# An antibody Fv against FlhD, mutation by mutation

The antibody covers a mostly helical surface of FlhD, a flagellar transcriptional regulator from Betaproteobacteria. Two stretches of the target form the site, each mixing exposed hydrophobic side chains with polar and charged ones.

Target sequence: MQANELTMEIKELNLTYLMLAQQMVRADKDMAIFRLGISKDIAEILGVLTPGQILKLSNSNMMLCRIRFDDSLVLGMLANYGKEKTMVQSHAAILLAGQPVEEIS

Starting Fv: VH: QVQLVQSGAEVKKPGSSVKVSCKASGYTSKYQLISWVRQAPGQGLEYLGIIFPTDNNPNYNEKFKGRVTITADKSTSTAYMELSSLRSEDTAVYYCARSVFSFESGTFGEHVWGQGTMVTVSS VL: DVVMTQSPLSLPVTLGQPASISCRSSQSLVDIFGDIDFYWFQQRPGQSPRRLIYEASNRSSGVPDRFSGSGSGTDFTLKISRVEAEDVGVYYCMQSKTLGETFGQGTKLEIK

The predicted pose of the binder on its target:
């Protein structure tokens, strides 16, 4: 019962995510790549998915999206509001996560 | 089981717009799609566009992009198709159709059409 | 654009005999999920269309088992094992693999 309800919530989140991601790609592909943290190839695929294909893709027991910065150091800093910690740790985690250097500079 | 009821026939002049409504019976599902298809007299079926009505998220046939607007009102379970800059070749019966996706089966099990709305464009 | 080509466009059939309608797409209708994004619709005289077959071979609810669909890739067939008077109408194939669904020209089935 509870596990089945969570699986349905995952699928609904996947659907909402895919619909939003497609709209973002169609409005401004470069901005969508940046804001979603996806490759150009993925953005191009998302832009041409039919509504039926979006529904089929959303039908997964796995979350299609993930926390963009999944390093425990970065998450720990966010959970503690970063009070009195240096920004060097946050910048290093962003660089290790592969974010564009211009965000740092 | 589910019925789609469309608005009545319309007669329009060239250059004007028409807005056709399509009301679904029952509650709205996030997993449903409403599509719009037209059929000129004696001709085949031509796709106009499709919408996720609960999120008001349309997709259009490129041929009609810029002239067609598809919207939905979730509170009344009604979808709308508006076609602007009408020409005589836009004379057709306009249909809505509803498809419902089942996560359990992974397929579109339900598919129902409205009764059609005749739109006549004449000078 | 995906072009859908039906044959024949006119199909007179003797009551009780089999009928077969072909549809060819300009590209494969197998999507990235391995599903076949191909459908058959029936439009009886004076009525709205109804879906007969989804994903190439699955009958919609309420469709008699004398209707069957087959094919994959680019070539698809709708068969009626024994035509009945109520089967008169126009049959359309349709693809949904790409944005902007496209229909075939239609096949008009008539009783001789």
């Amino acid at each position: 019962m509870q596990a089945n309800e969570l699986t349905m919530e995952i699928k609904e989140l996947n659907l909402t995510y895919l619909m939003l991601a497609q709209q973002m790609v169609r409005a401004d592909k470069d901005m969508a790549i940046f804001r979603l943290g996806i490759s150009k190839d993925i953005a191009e695929i998302l832009g041409v998915l039919t509504p039926g294909q979006i529904l089929k893709l959303s039908n997964s027991n796995m979350m299609l999206c993930r926390i963009r910065f999944d390093d425990s150091l970065v998450l720990g800093m966010l959970a503690n509001y970063g009070k009195e910690k240096t920004m060097v740790q946050s910048h290093a985690a962003i660089l290790l996560a592969g974010q564009p250097v211009e965000e740092i500079s | 089981q589910v019925q789609l009821v469309q608005s009545g026939a319309e007669v329009k002049k060239p250059g004007s717009s028409v807005k056709v409504s399509c009301k679904a019976s029952g509650y709205t599902s996030k997993y449903q799609l409403i599509s719009w298809v037209r059929q000129a007299p004696g001709q085949g079926l031509e796709y106009l566009g499709i919408i996720f009505p609960t999120d008001n998220n349309p997709n259009y046939n490129e041929k009609f992009k810029g002239r067609v607007t598809i919207t939905a009102d979730k509170s009344t379970s009604t979808a709308y198709m508006e076609l602007s800059s009408l020409r005589s070749e836009d004379t057709a019966v306009y249909y809505c159709a509803r498809s419902v996706f089942s996560f359990e089966s992974g397929t579109f099990g339900e598919h129902v059409w409205g009764q059609g709305t005749m739109v006549t464009v004449s000078s | 654009d995906v072009v859908m080509t039906q044959s024949p466009l006119s199909l007179p059939v003797t009551l009780g005999q089999p009928a077969s309608i072909s549809c060819r797409s300009s590209q494969s209708l197998v999507d990235i999920f391995g599903d076949i994004d191909f459908y058959w619709f029936q439009q009886r005289p004076g009525q709205s269309p109804r879906r007969l077959i989804y994903e190439a071979s699955n009958r919609s609810s309420g469709v008699p088992d004398r209707f069957s669909g087959s094919g994959s890739g680019t070539d698809f067939t709708l068969k009626i094992s024994r035509v009945e008077a109520e089967d008169v109408g126009v049959y359309y194939c349709m693809q949904s693999k790409t944005l902007g669904e496209t229909f075939g020209q239609g096949t008009k089935l008539e009783i001789k």

Residues are numbered sequentially along each chain, not by an antibody convention. Every structure and every effect on binding here comes from computation, with no experiment behind it.

At the start, the heavy chain covers target Leu15, Met19, Pro51 and Leu55, while acidic light-chain residues surround target Lys56.

## Heavy-chain Asp55→Phe + Asn59→Asp

Problem: What happens when CDR-H2 trades an acid for a ring and gains an acid further along?

Solution: The candidate comes out ahead of the starting design in the prediction. Heavy-chain Asp55 touches only target Met19, whereas Phe also spans Leu15 and Thr16. At heavy-chain position 59, a hydrogen bond to target Arg26 becomes a salt bridge. Covering more nonpolar surface plausibly helps, but the two effects are not separated. Both mutations enter the running best.

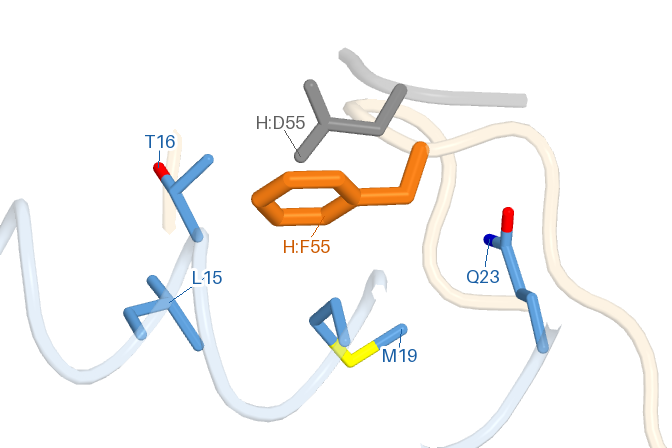
Heavy-chain Asp55→Phe, with the old side chain gray, the new one orange, and target Leu15, Thr16, Met19 and Gln23 blue. Here and below, any dashes link polar atoms that lie close in one sampled model; the text follows the consensus of the predictions, so the two can differ.

## Light-chain Phe33→Leu

Problem: How does a branched side chain compare with a ring in CDR-L1?

Solution: Leu is predicted to strengthen binding. Like Phe, it rests against target Gln53, Lys56 and Leu57. Nearby, light-chain Asp37 gains a hydrogen bond to target Gln53 and heavy-chain Phe108 reaches target Lys56, although light-chain Asp31 loses its salt bridge. The smaller residue may let its neighbors settle better. This candidate becomes the running best.

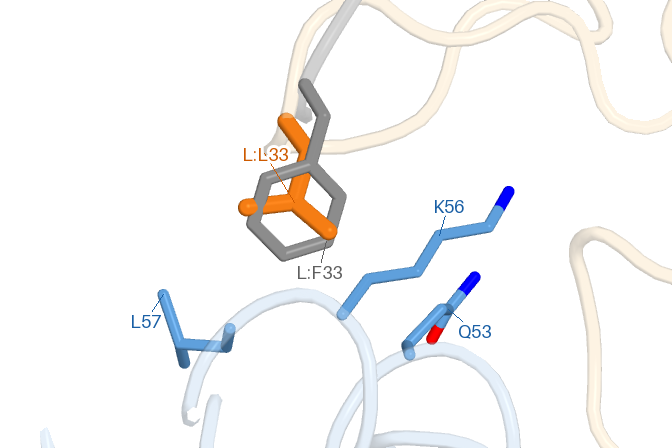
Light-chain Phe33→Leu beside target Gln53, Lys56 and Leu57.

## Heavy-chain Thr107→Ser

Problem: Does one methyl group in CDR-H3 matter?

Solution: Removing it is predicted to be harmless. Neither residue makes lasting contact with the target, which probably explains the tie. The running best keeps Thr.

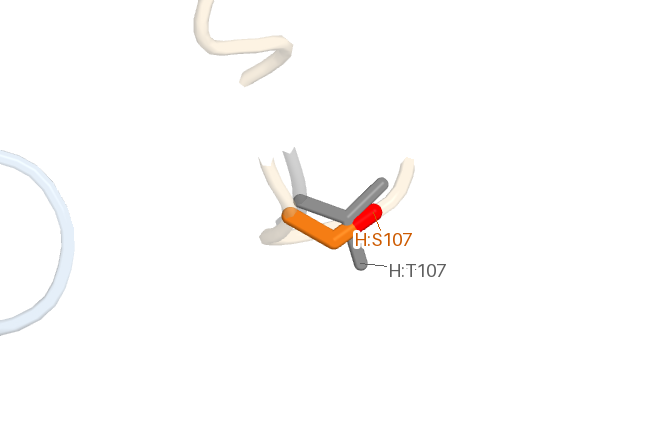
Heavy-chain Thr107→Ser, with no target residue close enough to draw.

## Heavy-chain Tyr31→Phe + Leu33→Phe

Problem: What do two phenylalanines do in CDR-H1?

Solution: They are predicted to weaken binding greatly. Without its hydroxyl, heavy-chain residue 31 loses the hydrogen bond to target Glu12, and it also leaves target Met8 and Leu55. Heavy-chain Phe33 meets target Pro51 and Leu55 just as Leu does, adding bulk but no partners. The lost bond, crowding or both could be responsible. Neither mutation is kept.

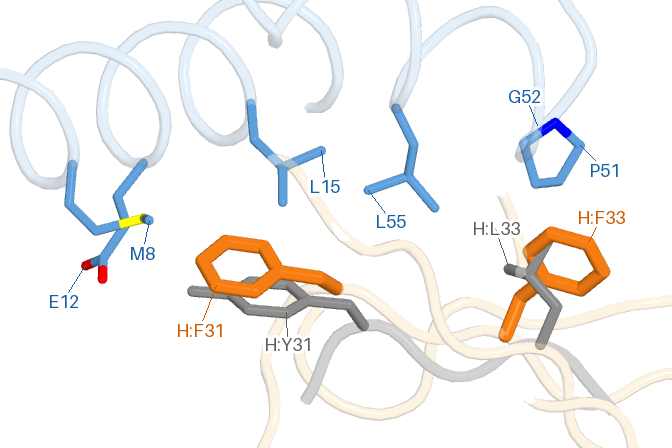
Heavy-chain Tyr31→Phe + Leu33→Phe with target Met8, Glu12, Leu15, Pro51 and Leu55.

## Heavy-chain Phe55→Tyr + Phe103→Leu

Problem: Suppose one ring gains a hydroxyl and another gives way to Leu. Which way does the prediction move?

Solution: The candidate comes out behind. Heavy-chain Tyr55 keeps the ring's contacts and adds a hydrogen bond to target Thr16. Heavy-chain Leu103 still meets target Met8, Lys11 and Asn59 but loses Ser58, and packing elsewhere on target Met8 and Pro51 thins. The new bond may not repay these losses, though either mutation could be at fault. Both are dropped.

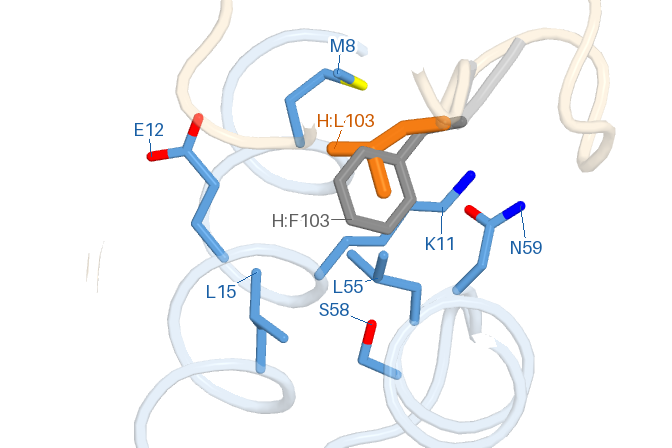
Heavy-chain Phe103→Leu near target Met8, Lys11, Ser58 and Asn59.

## Heavy-chain Phe108→Thr + light-chain Asp31→Leu

Problem: What follows from making CDR-H3 more polar and CDR-L1 less so?

Solution: The pair is predicted to be very harmful. Heavy-chain Phe108 lies across target Gly52, Leu55 and Lys56, and Thr holds none of them. Light-chain Leu31 moves against target Gln53, which loses its hydrogen bond to light-chain Asp37. A glycine leaves room for a ring to lie close to a helix, so emptying that space is a plausible cost, though not an isolated one. The running best stands.

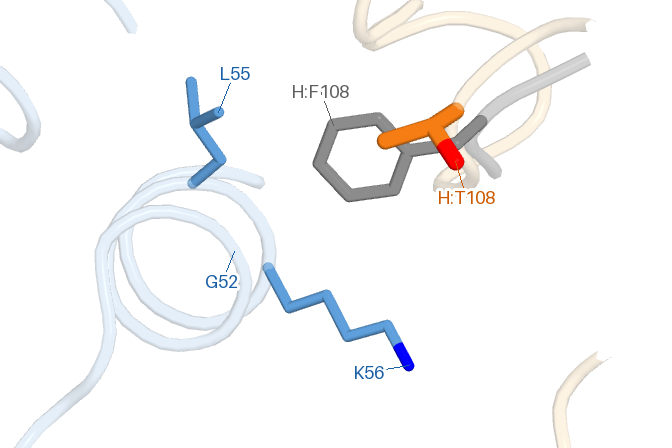
Heavy-chain Phe108→Thr facing target Gly52, Leu55 and Lys56.

## Heavy-chain Asp59→Asn + light-chain Gly100→Asn

Problem: How does the design fare with Asn restored in CDR-H2 and another placed in CDR-L3?

Solution: Together they are predicted to be helpful. The salt bridge to target Arg26 reverts to a hydrogen bond, and light-chain residue 100 has no stable target contact in either form. The contacts do not explain the gain. Both mutations pass into the running best.

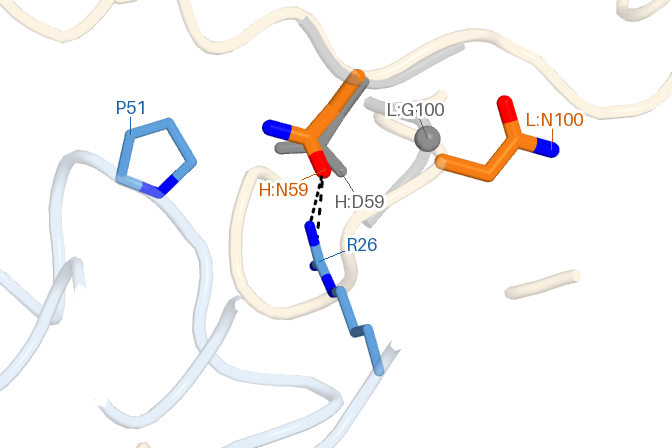
Heavy-chain Asp59→Asn + light-chain Gly100→Asn with target Arg26 and Pro51.

## Heavy-chain Thr107→Ser, in the new background

Problem: Does this mutation behave differently now?

Solution: Predicted binding again stays level. Neither side chain engages the target, and Thr remains.

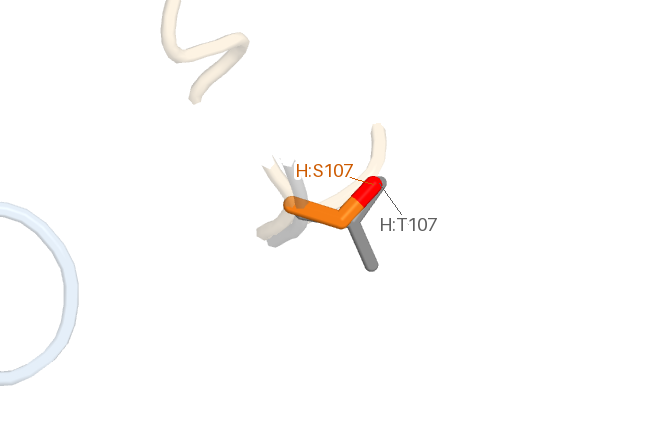
Heavy-chain Thr107→Ser, with no target residue in drawing range.

## Heavy-chain Phe55→Trp + light-chain Leu33→Tyr

Problem: What do larger aromatics bring to these two positions?

Solution: The candidate falls far behind in the prediction. Trp retains target Thr16 and Met19 but loses Leu15. Tyr retains target Leu57 but exchanges Lys56 for Gln53. One or both may be too bulky to sit as their predecessors do, and neither is carried forward.

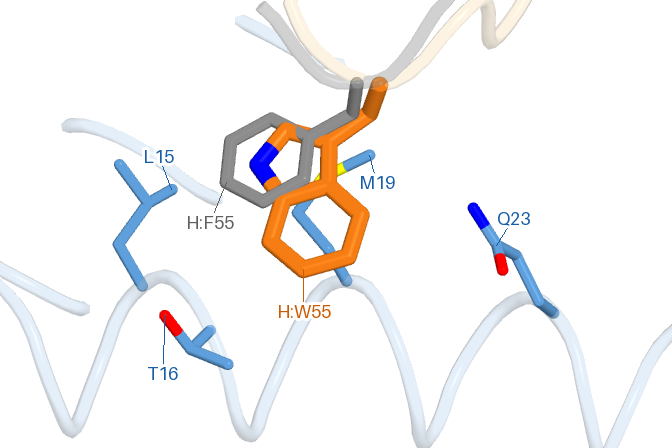
Heavy-chain Phe55→Trp beside target Leu15, Thr16, Met19 and Gln23.

## Heavy-chain Phe52→Ile + light-chain Leu33→Gly

Problem: And if two contact residues shrink?

Solution: This is predicted to weaken binding. Ile keeps target Met19, Pro51 and Leu55 but no longer reaches Leu15. Gly gives up target Lys56 and only grazes Leu57. Reduced nonpolar coverage at either site is a likely cause. The running best is unchanged.

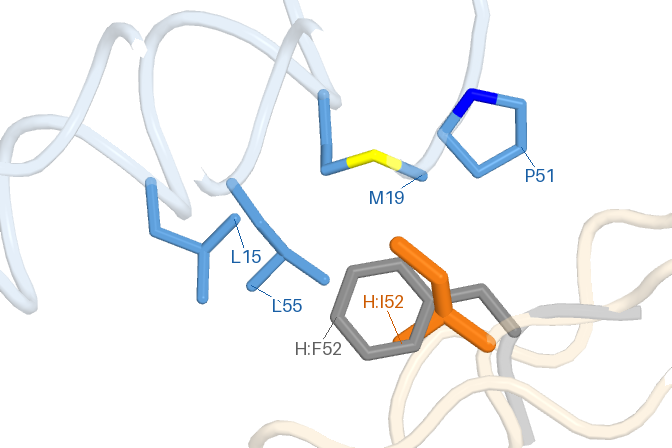
Heavy-chain Phe52→Ile among target Leu15, Met19, Pro51 and Leu55.

## Heavy-chain Asn57→Ile

Problem: Does this CDR-H2 position prefer an amide or a hydrocarbon?

Solution: The prediction shows no clear preference. Both touch target Met19, and Ile adds Gln23, apparently to little effect. Asn stays.

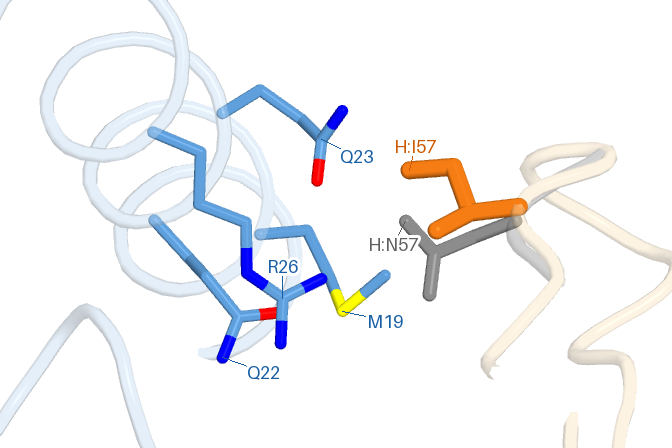
Heavy-chain Asn57→Ile near target Met19, Gln22, Gln23 and Arg26.

## Light-chain Ser96→Asp + Lys97→Phe

Problem: What happens when CDR-L3 gains an acid and swaps a base for a ring?

Solution: The pair is predicted to be harmless. Light-chain residue 96 only skims target Thr50 and Gln53 either way. Its neighbor bonds to target Gln53 through the backbone, which Phe supplies as Lys does, so side-chain identity may matter little. Neither mutation is adopted.

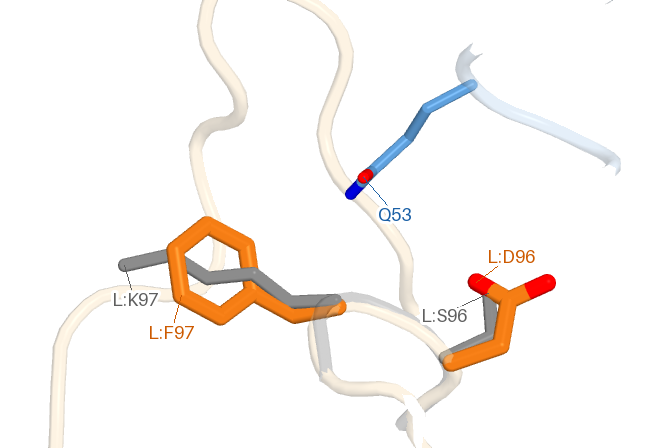
Light-chain Ser96→Asp + Lys97→Phe beside target Gln53.

## Heavy-chain Phe101→Tyr

Problem: What is a hydroxyl worth on this CDR-H3 ring?

Solution: It leaves predicted binding about the same. The ring still covers target Leu55, Lys56 and Asn59, and a hydrogen bond to that Asn appears. However, light-chain Glu55 loses its salt bridge to target Lys56, so gain and loss may cancel. The running best keeps Phe.

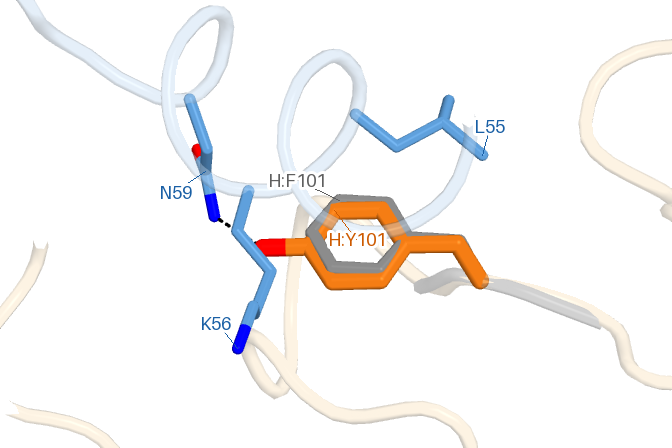
Heavy-chain Phe101→Tyr against target Leu55, Lys56 and Asn59.

## Heavy-chain Phe101→Tyr + light-chain Ser96→Ala

Problem: Does the answer change if CDR-L3 also sheds a hydroxyl?

Solution: This candidate, too, comes out level in the prediction. The same hydrogen bond is gained and the same salt bridge lost, while Ala, like Ser, hardly meets the target. Both mutations are set aside.

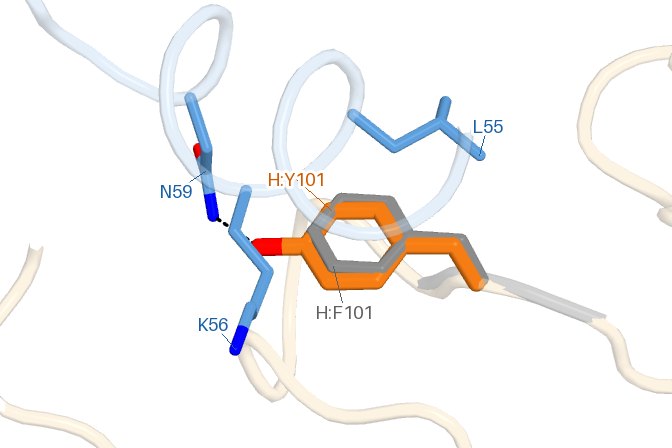
Heavy-chain Phe101→Tyr in the paired candidate, with target Leu55, Lys56 and Asn59.

## Heavy-chain Phe55→Leu

Problem: How does the ring-to-Leu exchange play out in CDR-H2?

Solution: Here it is predicted to be harmful. Leu holds target Met19 but loses Leu15 and Thr16, and heavy-chain Asn57 slips off target Met19. As a lone mutation, it suggests that the ring's reach matters beyond simple hydrophobicity. Phe stays.

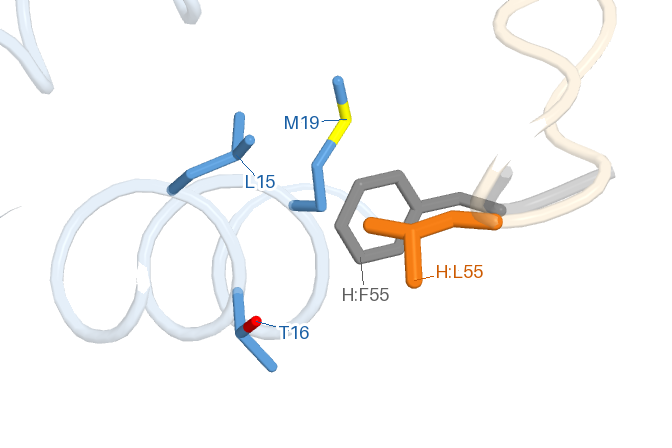
Heavy-chain Phe55→Leu beside target Leu15, Thr16 and Met19.

## Heavy-chain Phe103→Arg

Problem: What if a long, charged side chain replaces this CDR-H3 ring?

Solution: The swap is predicted to be harmless. Arg preserves packing with target Met8, Lys11 and Asn59, along with the backbone hydrogen bond to the last. It adds a salt bridge to target Glu12 and hydrogen bonds to target Ser58, Asn59 and the Lys11 backbone. These may merely offset the cost of stripping water from a charge and the lost contact between heavy-chain Tyr31 and target Met8. The running best retains Phe.

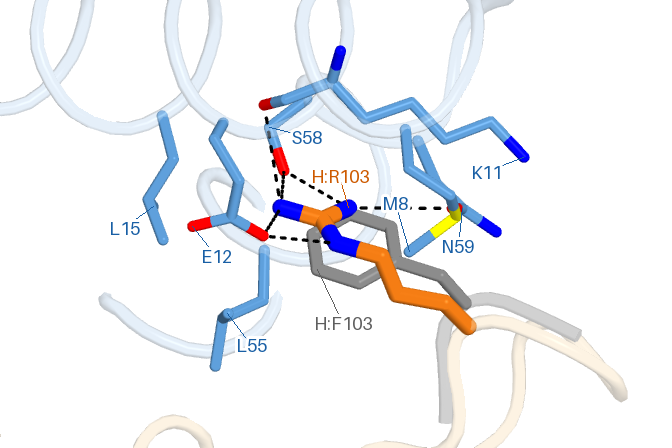
Heavy-chain Phe103→Arg with target Met8, Lys11, Glu12, Ser58 and Asn59.

## What FlhD asks of a binder

The overall best carries heavy-chain Asp55→Phe + light-chain Phe33→Leu + light-chain Gly100→Asn, with heavy-chain position 59 back at Asn. It comes out far ahead of the start in the prediction, and its interface is modelled with confidence.

Final Fv: VH: QVQLVQSGAEVKKPGSSVKVSCKASGYTSKYQLISWVRQAPGQGLEYLGIIFPTFNNPNYNEKFKGRVTITADKSTSTAYMELSSLRSEDTAVYYCARSVFSFESGTFGEHVWGQGTMVTVSS VL: DVVMTQSPLSLPVTLGQPASISCRSSQSLVDILGDIDFYWFQQRPGQSPRRLIYEASNRSSGVPDRFSGSGSGTDFTLKISRVEAEDVGVYYCMQSKTLNETFGQGTKLEIK

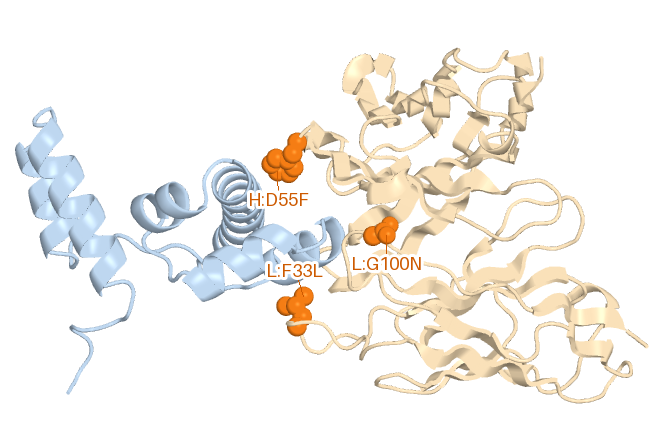
The final complex, with the target pale blue, the binder pale orange and side chains that differ from the start as orange spheres.

The predictions favor well-fitted hydrophobic coverage. The clearest preferences are Phe at heavy-chain position 55, spanning target Leu15, Thr16 and Met19, and Leu at light-chain position 33, against target Lys56 and Leu57. They also favor keeping the aromatic heavy-chain Tyr31, Phe52 and Phe108 around target Leu55, though that evidence comes only from paired mutations.

Polar partners complete the modelled interface: light-chain Asp35, Asp37 and Glu55 surround target Lys56, while heavy-chain Tyr31 and Asn59 bond to target Glu12 and Arg26, respectively. Heavy-chain position 101 accepts Phe or Tyr, and 103 accepts Phe or Arg.

The predictions argue against shrinking the central rings, enlarging heavy-chain Phe55 and light-chain Leu33 together, or expecting extra hydrogen bonds alone to strengthen binding.